Biochemist: How does a small helical protein grip a surface where greasy leucines lie among arginines and histidines? It has to cover the former without leaving the latter short of polar partners. The target is a MarR family transcriptional regulator from Candidatus Sulfopaludibacter, and the design is a 91-residue minibinder.

Target: MARVRQRTAQDDDLTAADYRSLGAFRYQIRRFLHFSEEAAKAEGLEPQQHQMLLAVRALDEPEGPTVGSLAEHLIIRHHSAVGLIDRLAERGLVERTRGQEDRRQVRVRLTAEGEGKLRRLSTAHREELRTSGRMLVETLGGLLSTK

Starting binder: QEDALAELERLLTDENPSTAEIIRAVRRELRAIFEEALDDGNPEAARKFLERFLKYLEILMDFEDGGEIIMVALEYLDEFLEGWLEKRRRQ

A model of the two together, with the target as the first chain:
Amino acid sequence: MARVRQRTAQDDDLTAADYRSLGAFRYQIRRFLHFSEEAAKAEGLEPQQHQMLLAVRALDEPEGPTVGSLAEHLIIRHHSAVGLIDRLAERGLVERTRGQEDRRQVRVRLTAEGEGKLRRLSTAHREELRTSGRMLVETLGGLLSTK
Amino acid sequence: QEDALAELERLLTDENPSTAEIIRAVRRELRAIFEEALDDGNPEAARKFLERFLKYLEILMDFEDGGEIIMVALEYLDEFLEGWLEKRRRQ
């Protein structure tokens, strides 16, 4: 009596409607990501530079996070974090400081200009989410109810 | 994995959660489900993940950095869906 008719193509296969629902949801995701890239570009930032600024604020340490903790948070190599920080520092968006307990420790903090760019980006993302979020919810709901 | 979701819910109900803790919890949750669901191709795991993502979307809309956290989560989700779709197209 143990029939595995559902183990055939029918149980594991996606229908045409399933693919349309996934496509609709992915379209809404990509629209939001495109908005995010354009918002960063309007502030003169590449996406990875935007993510570095967010990481510096997100780690929220009194003297700023270390370069190592930023690399770990972003899941990038230490050398890559140094390069991003160099570029942002050259533009006056971050600055390096030395740790008070360990003067050999290099820490990173946002400048006033870096903080300003990040606040504008955070506001823009929140506003866009309030308009685009309904579509994300609707297309996700369609995907979850596919029958 | 269940512990990761409970940890995230606890962080989000904390009166003063750090943005970094939220981001790490979201990334850890997404990565764990992404690896498990992609390996298995299990529609039920994908549905459970997407249902939890809808809850996170609602909560993060009110958080100051919520839109940027959602951007990070959507990048992971897009990669997940592409890998999952590619596996399903093979059969």

Structural biologist: All the structures and binding effects here come from computation, not measurement. Every swap is in the binder, and each variant is compared with the current lead.

Biochemist: Take A to K at position 20 with E to R at 68. A20 touches target A58, while E68 hydrogen-bonds to target H50 and S122. Does this do anything to binding?

Structural biologist: Yes, it greatly weakens predicted binding, and is dropped. No reliable pose emerges. Reversing the charge in a snug polar pocket could explain it, as could crowding at position 20.

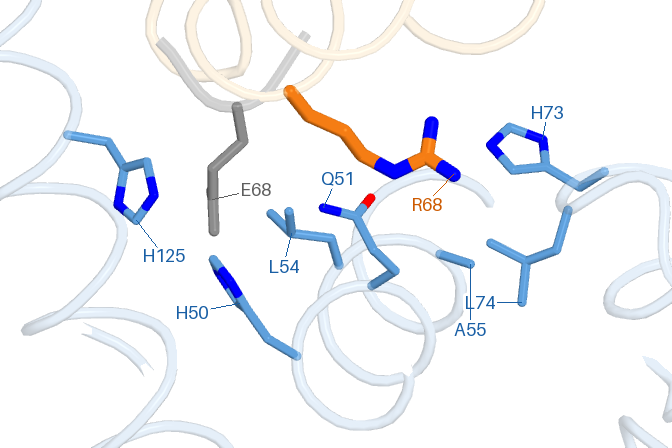
E to R at 68 near target H50, L54 and H125, with old side chains gray, new ones orange and target residues blue. These views use one predicted model apiece and draw its polar contacts as dashes; the text follows the consensus of the predictions, so the two can differ.

Biochemist: Say whether G to P at 41 with P to V at 43 hurts or helps. Neither old residue has a steady target contact.

Structural biologist: It helps in the model and becomes the current lead. V43, on helix 3, lies against target D12 and L14 and makes a backbone hydrogen bond to D12. Unlike proline, valine has an amide hydrogen to donate, though P41 may also help by stiffening the loop.

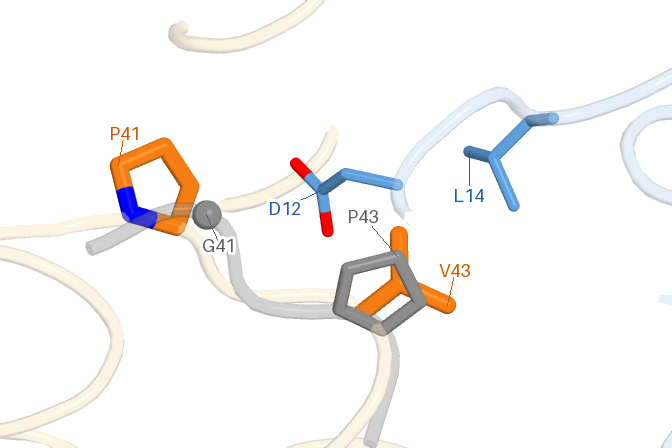
P to V at 43 and G to P at 41, with target D12 and L14.

Biochemist: Does L to R at 54 with M to V at 71 push affinity up or down? L54 rests on target V137, L140 and L144, and M71 on target F32.

Structural biologist: Up, by prediction, so both stay. R54 covers target V137, L140 and G141, presumably with its hydrocarbon stem. V71 meets target F32, L33 and S36. Either could supply the gain.

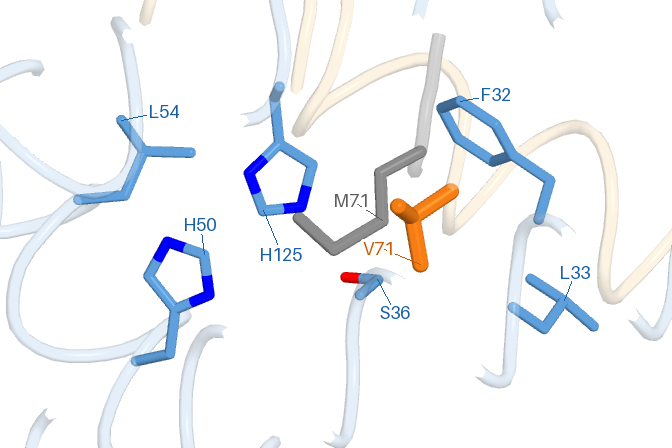
M to V at 71 near target F32, L33 and S36.

Biochemist: After R to K at 47 and E to T at 68, does the binder attach better? R47 touches target L144, and E68 still bonds to target H50 and S122.

Structural biologist: No, it is predicted to attach less well, so neither is kept. K47 retains its contact. T68 keeps the bond to target S122 but loses H50 and H125, probably for lack of reach.

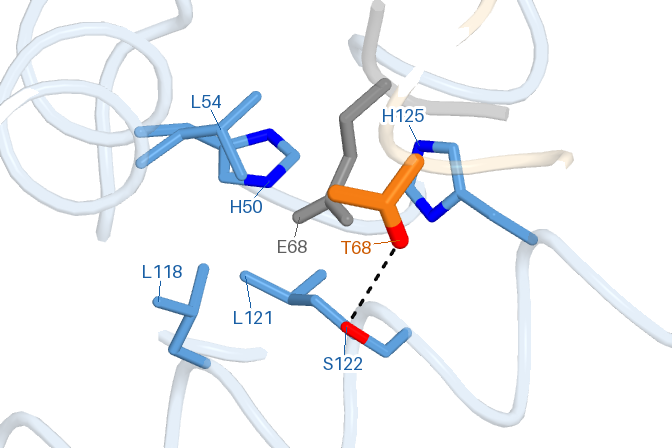
E to T at 68 near target H50, S122 and H125.

Biochemist: Does R to K at 27 with L to I at 74 affect binding? R27 hydrogen-bonds to target Q51, and binder L74 sits against target I29, F32 and L136.

Structural biologist: Yes, computed binding weakens, and the current lead stands. K27 touches target H73 without the Q51 bond, and I74 contacts target F32 and L33, leaving I29 and L136. Both shape changes could matter.

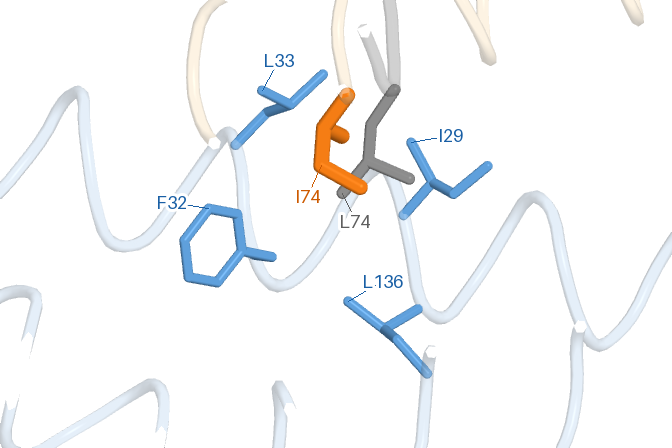
L to I at 74 among target I29, F32, L33 and L136.

Biochemist: Does I to Q at 23 with E to P at 64 hurt or help? I23 touches target L54 and H73, and the backbone of loop residue E64 bonds to target R126.

Structural biologist: It helps predicted binding, and both carry forward. Q23 keeps target L54 and hydrogen-bonds to H73, while P64 only grazes target R126. The new bond or a stiffer loop may be responsible.

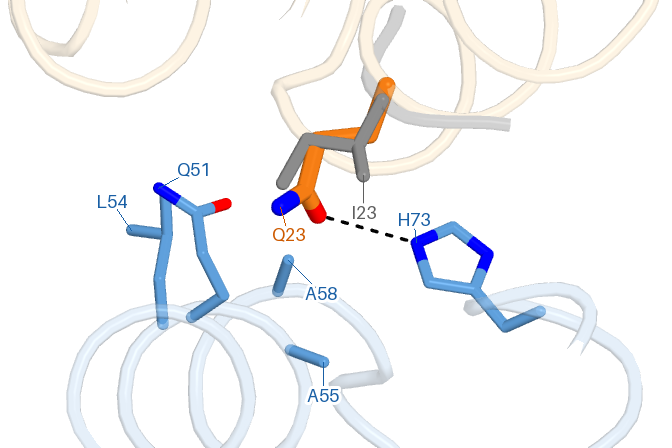
I to Q at 23 near target L54 and H73.

Biochemist: Which way does affinity go with I to H at 70 and R to Y at 88? I70 contacts target L129, and R88 forms a salt bridge with target D12.

Structural biologist: Neither direction, the model suggests, so they are set aside. H70 still meets target L129, and Y88 bonds to the backbone of target L14, perhaps offsetting the lost bridge.

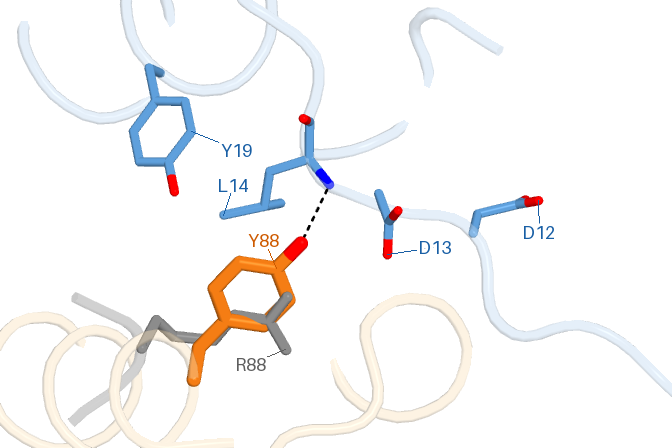
R to Y at 88 near target D12 and L14.

Biochemist: Is attachment better after G to A at 67? That glycine, in helix 4, only skims target F32, H125 and L129.

Structural biologist: Yes, it is predicted to attach better, and this becomes the current lead. A67 nestles against target H125 and R126. Its methyl probably fills a small gap, and alanine also favors a helix more than glycine does.

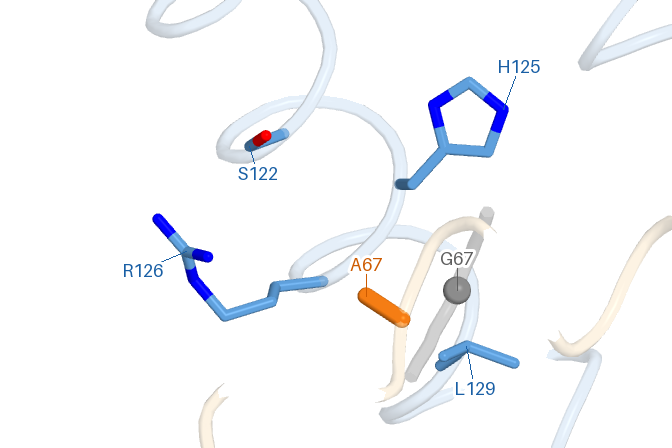
G to A at 67 near target H125 and R126.

Biochemist: Does N to S at 42 with R to K at 47 do anything? N42 now hydrogen-bonds to target D12, and R47 lies on target L144.

Structural biologist: Not really, it's computed as neutral and isn't kept. S42 loses the bond, while K47 holds its contact. That points to T68 as the likelier cause of the earlier loss involving K47.

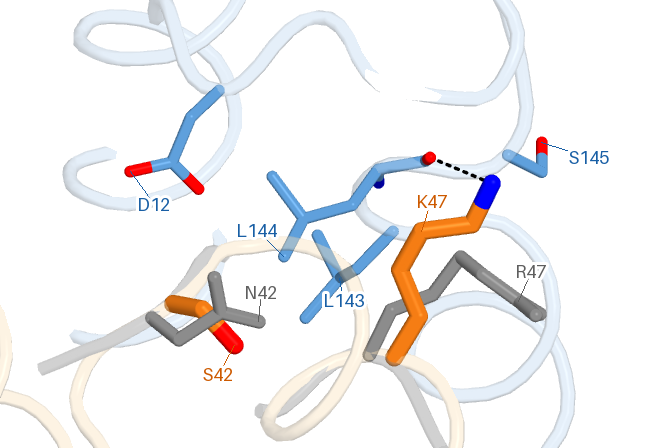
R to K at 47 and N to S at 42, with target L144 and D12.

Biochemist: Say whether A to F at 20 with Q to F at 23 hurts or helps. A20 touches target A58, and Q23 bonds to target H73.

Structural biologist: It hurts predicted binding badly and is discarded. Both rings reach target A58, but the H73 bond goes, and binder R28 loses target E72 and I75. The bulk may displace helix 2.

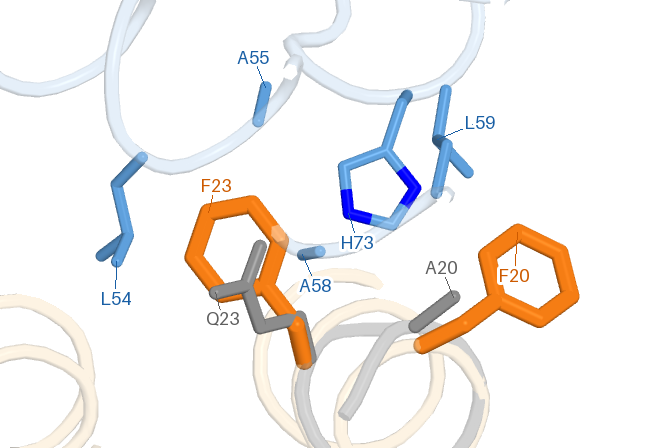
Q to F at 23 and A to F at 20, near target A58, L59 and H73.

Biochemist: Does N to S at 42 alone, at that contact with target D12, move affinity up or down?

Structural biologist: Neither, in the prediction, so N42 stays. Serine scarcely reaches target D12, suggesting this loop bond contributes little.

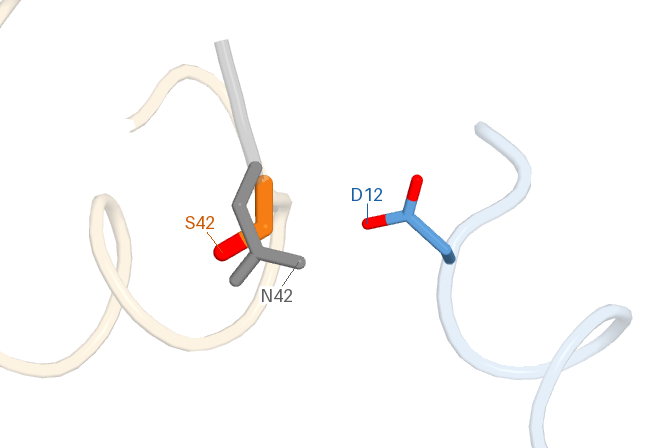
N to S at 42 beside target D12.

Biochemist: Does it attach better with R to V at 27 and R to I at 31? R27 bonds to target Q51 and touches target H73 and L74; R31 brushes target I75.

Structural biologist: No, less well in the model, so neither stays. V27 has no lasting contact, I31 still only brushes the target, and binder R28 lets go too. Valine seems too short.

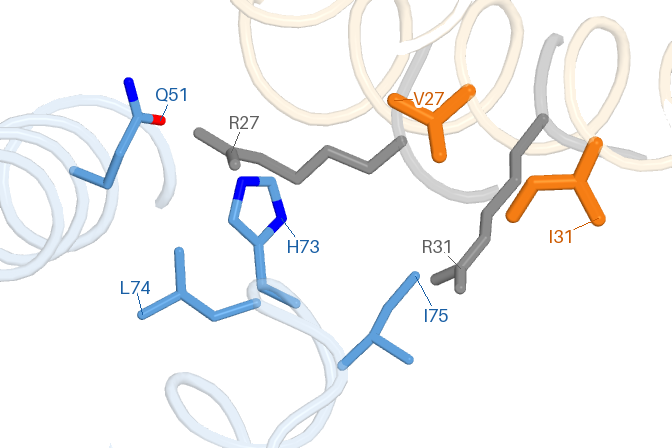
R to V at 27 and R to I at 31, with target Q51, H73, L74 and I75.

Biochemist: Does R to V at 27 with F to M at 63 alter binding? Loop residue F63 has no steady target contact.

Structural biologist: Yes, predicted binding weakens, and the pair is dropped. Neither new residue engages the target, which casts suspicion on the shared valine.

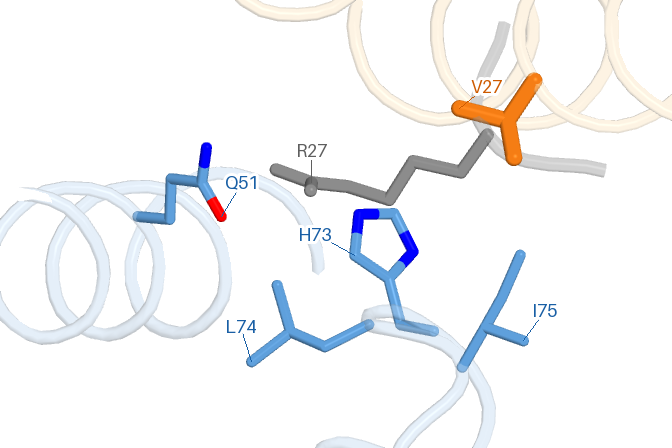
R to V at 27 near target Q51, H73 and L74.

Biochemist: Does R to V at 27 hurt or help alongside V to I at 26? V26 makes no steady target contact either.

Structural biologist: It hurts greatly, by prediction, and is rejected. Neither I26 nor V27 holds the target. The contacts don't explain the larger loss; isoleucine might disturb the binder's own packing.

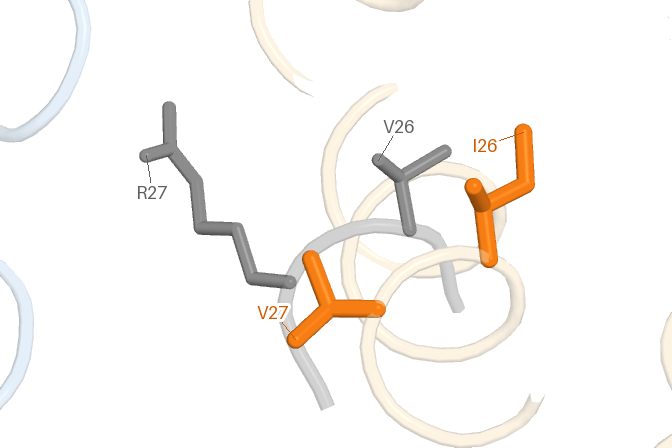
R to V at 27 and V to I at 26, with the old binder laid onto the new pose and no target residue close enough to draw.

Biochemist: And R to V at 27 by itself, up or down?

Structural biologist: Computed affinity goes down, so R27 stays. Its contacts with target Q51, H73 and L74 vanish, as do those of binder R28. This swap alone suffices for a loss, so the arginine probably anchors helix 2.

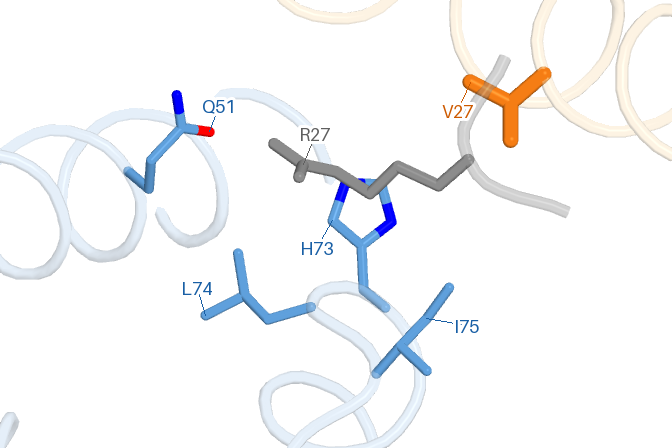
R to V at 27, with target Q51, H73, L74 and I75.

Biochemist: Is attachment better after P to K at 41 and A to G at 46? P41 barely meets target D12, and A46 grazes target L144.

Structural biologist: No, it is predicted to be poorer, and the current lead stands. K41 remains marginal, G46 has no steady contact, and binder V43 and L50 lose target L144 and L143. Added flexibility may loosen the start of helix 3.

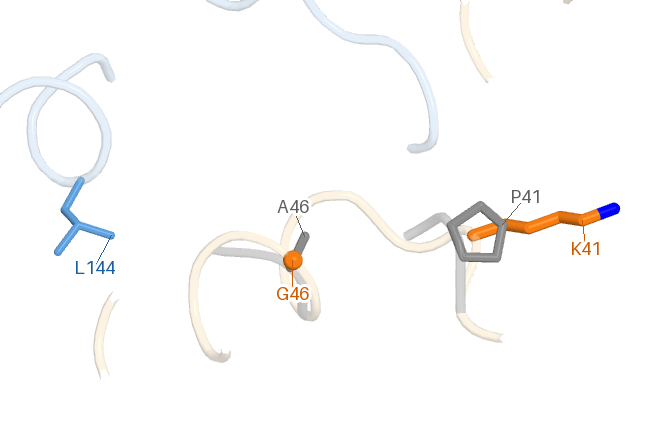
P to K at 41 and A to G at 46, with target L144.

Biochemist: Does A to E at 67 with D to Q at 78 do anything? A67 touches target H125 and R126, and D78 forms salt bridges with target R26 and R30.

Structural biologist: Not really, it's neutral in the model and left out. E67 pairs with target R126, while Q78 keeps only a contact with target I29. Gain and loss may cancel.

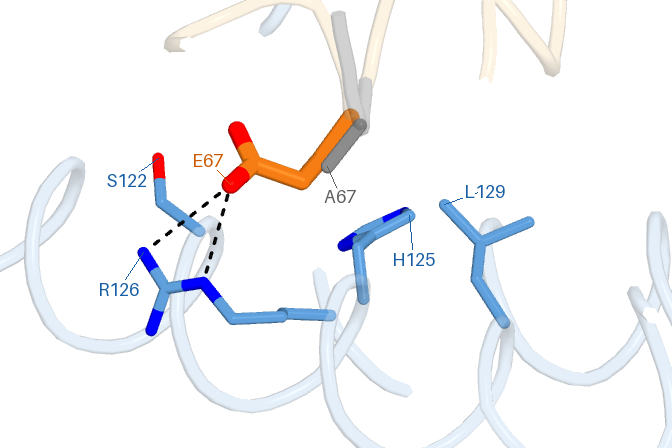
A to E at 67 near target H125, R126 and L129.

Biochemist: Does E to R at 82 hurt or help? E82 forms a salt bridge with target R26.

Structural biologist: Neither, by prediction, so E82 remains. R82 still lies against target R26 despite the like charge, perhaps because water screens the repulsion.

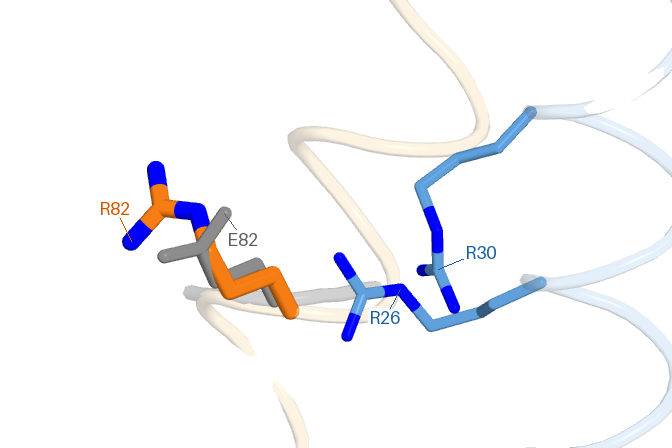
E to R at 82 near target R26 and R30.

Biochemist: Up or down for E to D at 58 with D to N at 78? E58 touches target V137, and D78 has its bridges to target R26 and R30.

Structural biologist: Neither direction, the model suggests, and they aren't adopted. D58 pairs with target R134, while N78 loses the bridges but keeps target I29. Either the changes offset or those bridges matter little.

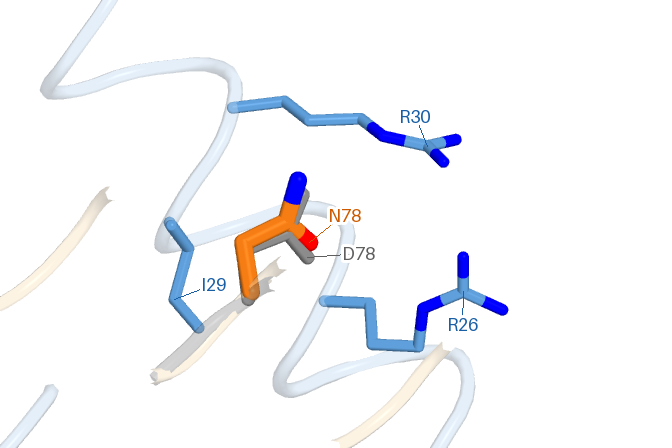
D to N at 78 near target R26, I29 and R30.

Biochemist: Which design comes out best, and what does this target want?

Structural biologist: The one carrying Q23, P41, V43, R54, P64, A67 and V71, which has a confident modelled interface and is predicted to bind far better than the start.

Final binder: QEDALAELERLLTDENPSTAEIQRAVRRELRAIFEEALDDPNVEAARKFLERFRKYLEILMDFPDGAEIIVVALEYLDEFLEGWLEKRRRQ

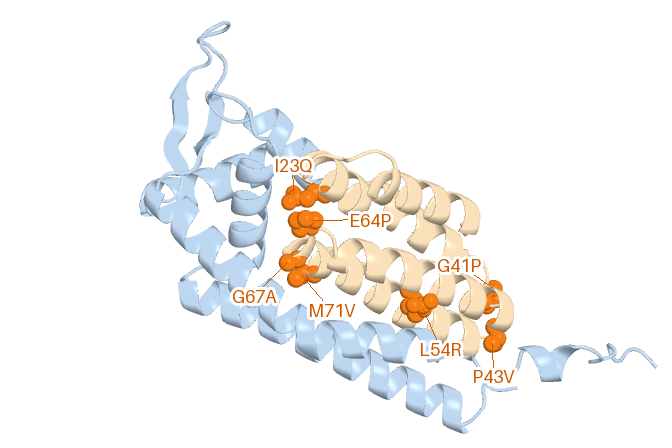
The final complex, with the target pale blue, the binder pale orange and side chains that differ from the start as orange spheres.

Structural biologist: The predictions favor a greasy core with well-placed polar anchors. Binder L50, F53, L57 and M61 cover the target's V137 and L140 region, while binder L74, L77 and L81 cover target F25, I29 and F32, though most of these go unvaried. The anchors appear to be arginine at 27, reaching target Q51, and glutamate at 68, reaching target H50 and S122. Alanine beats glycine at 67. Valine at 43 and 71, glutamine at 23, arginine at 54 and proline at 41 and 64 are favored, but only as parts of pairs.

The models argue against shortening 27 and, on evidence from paired swaps, against shortening or reversing the charge of 68, adding bulk at 20 and 23, or loosening the start of helix 3. The polar contacts at 42, 78, 82 and 88 look more negotiable.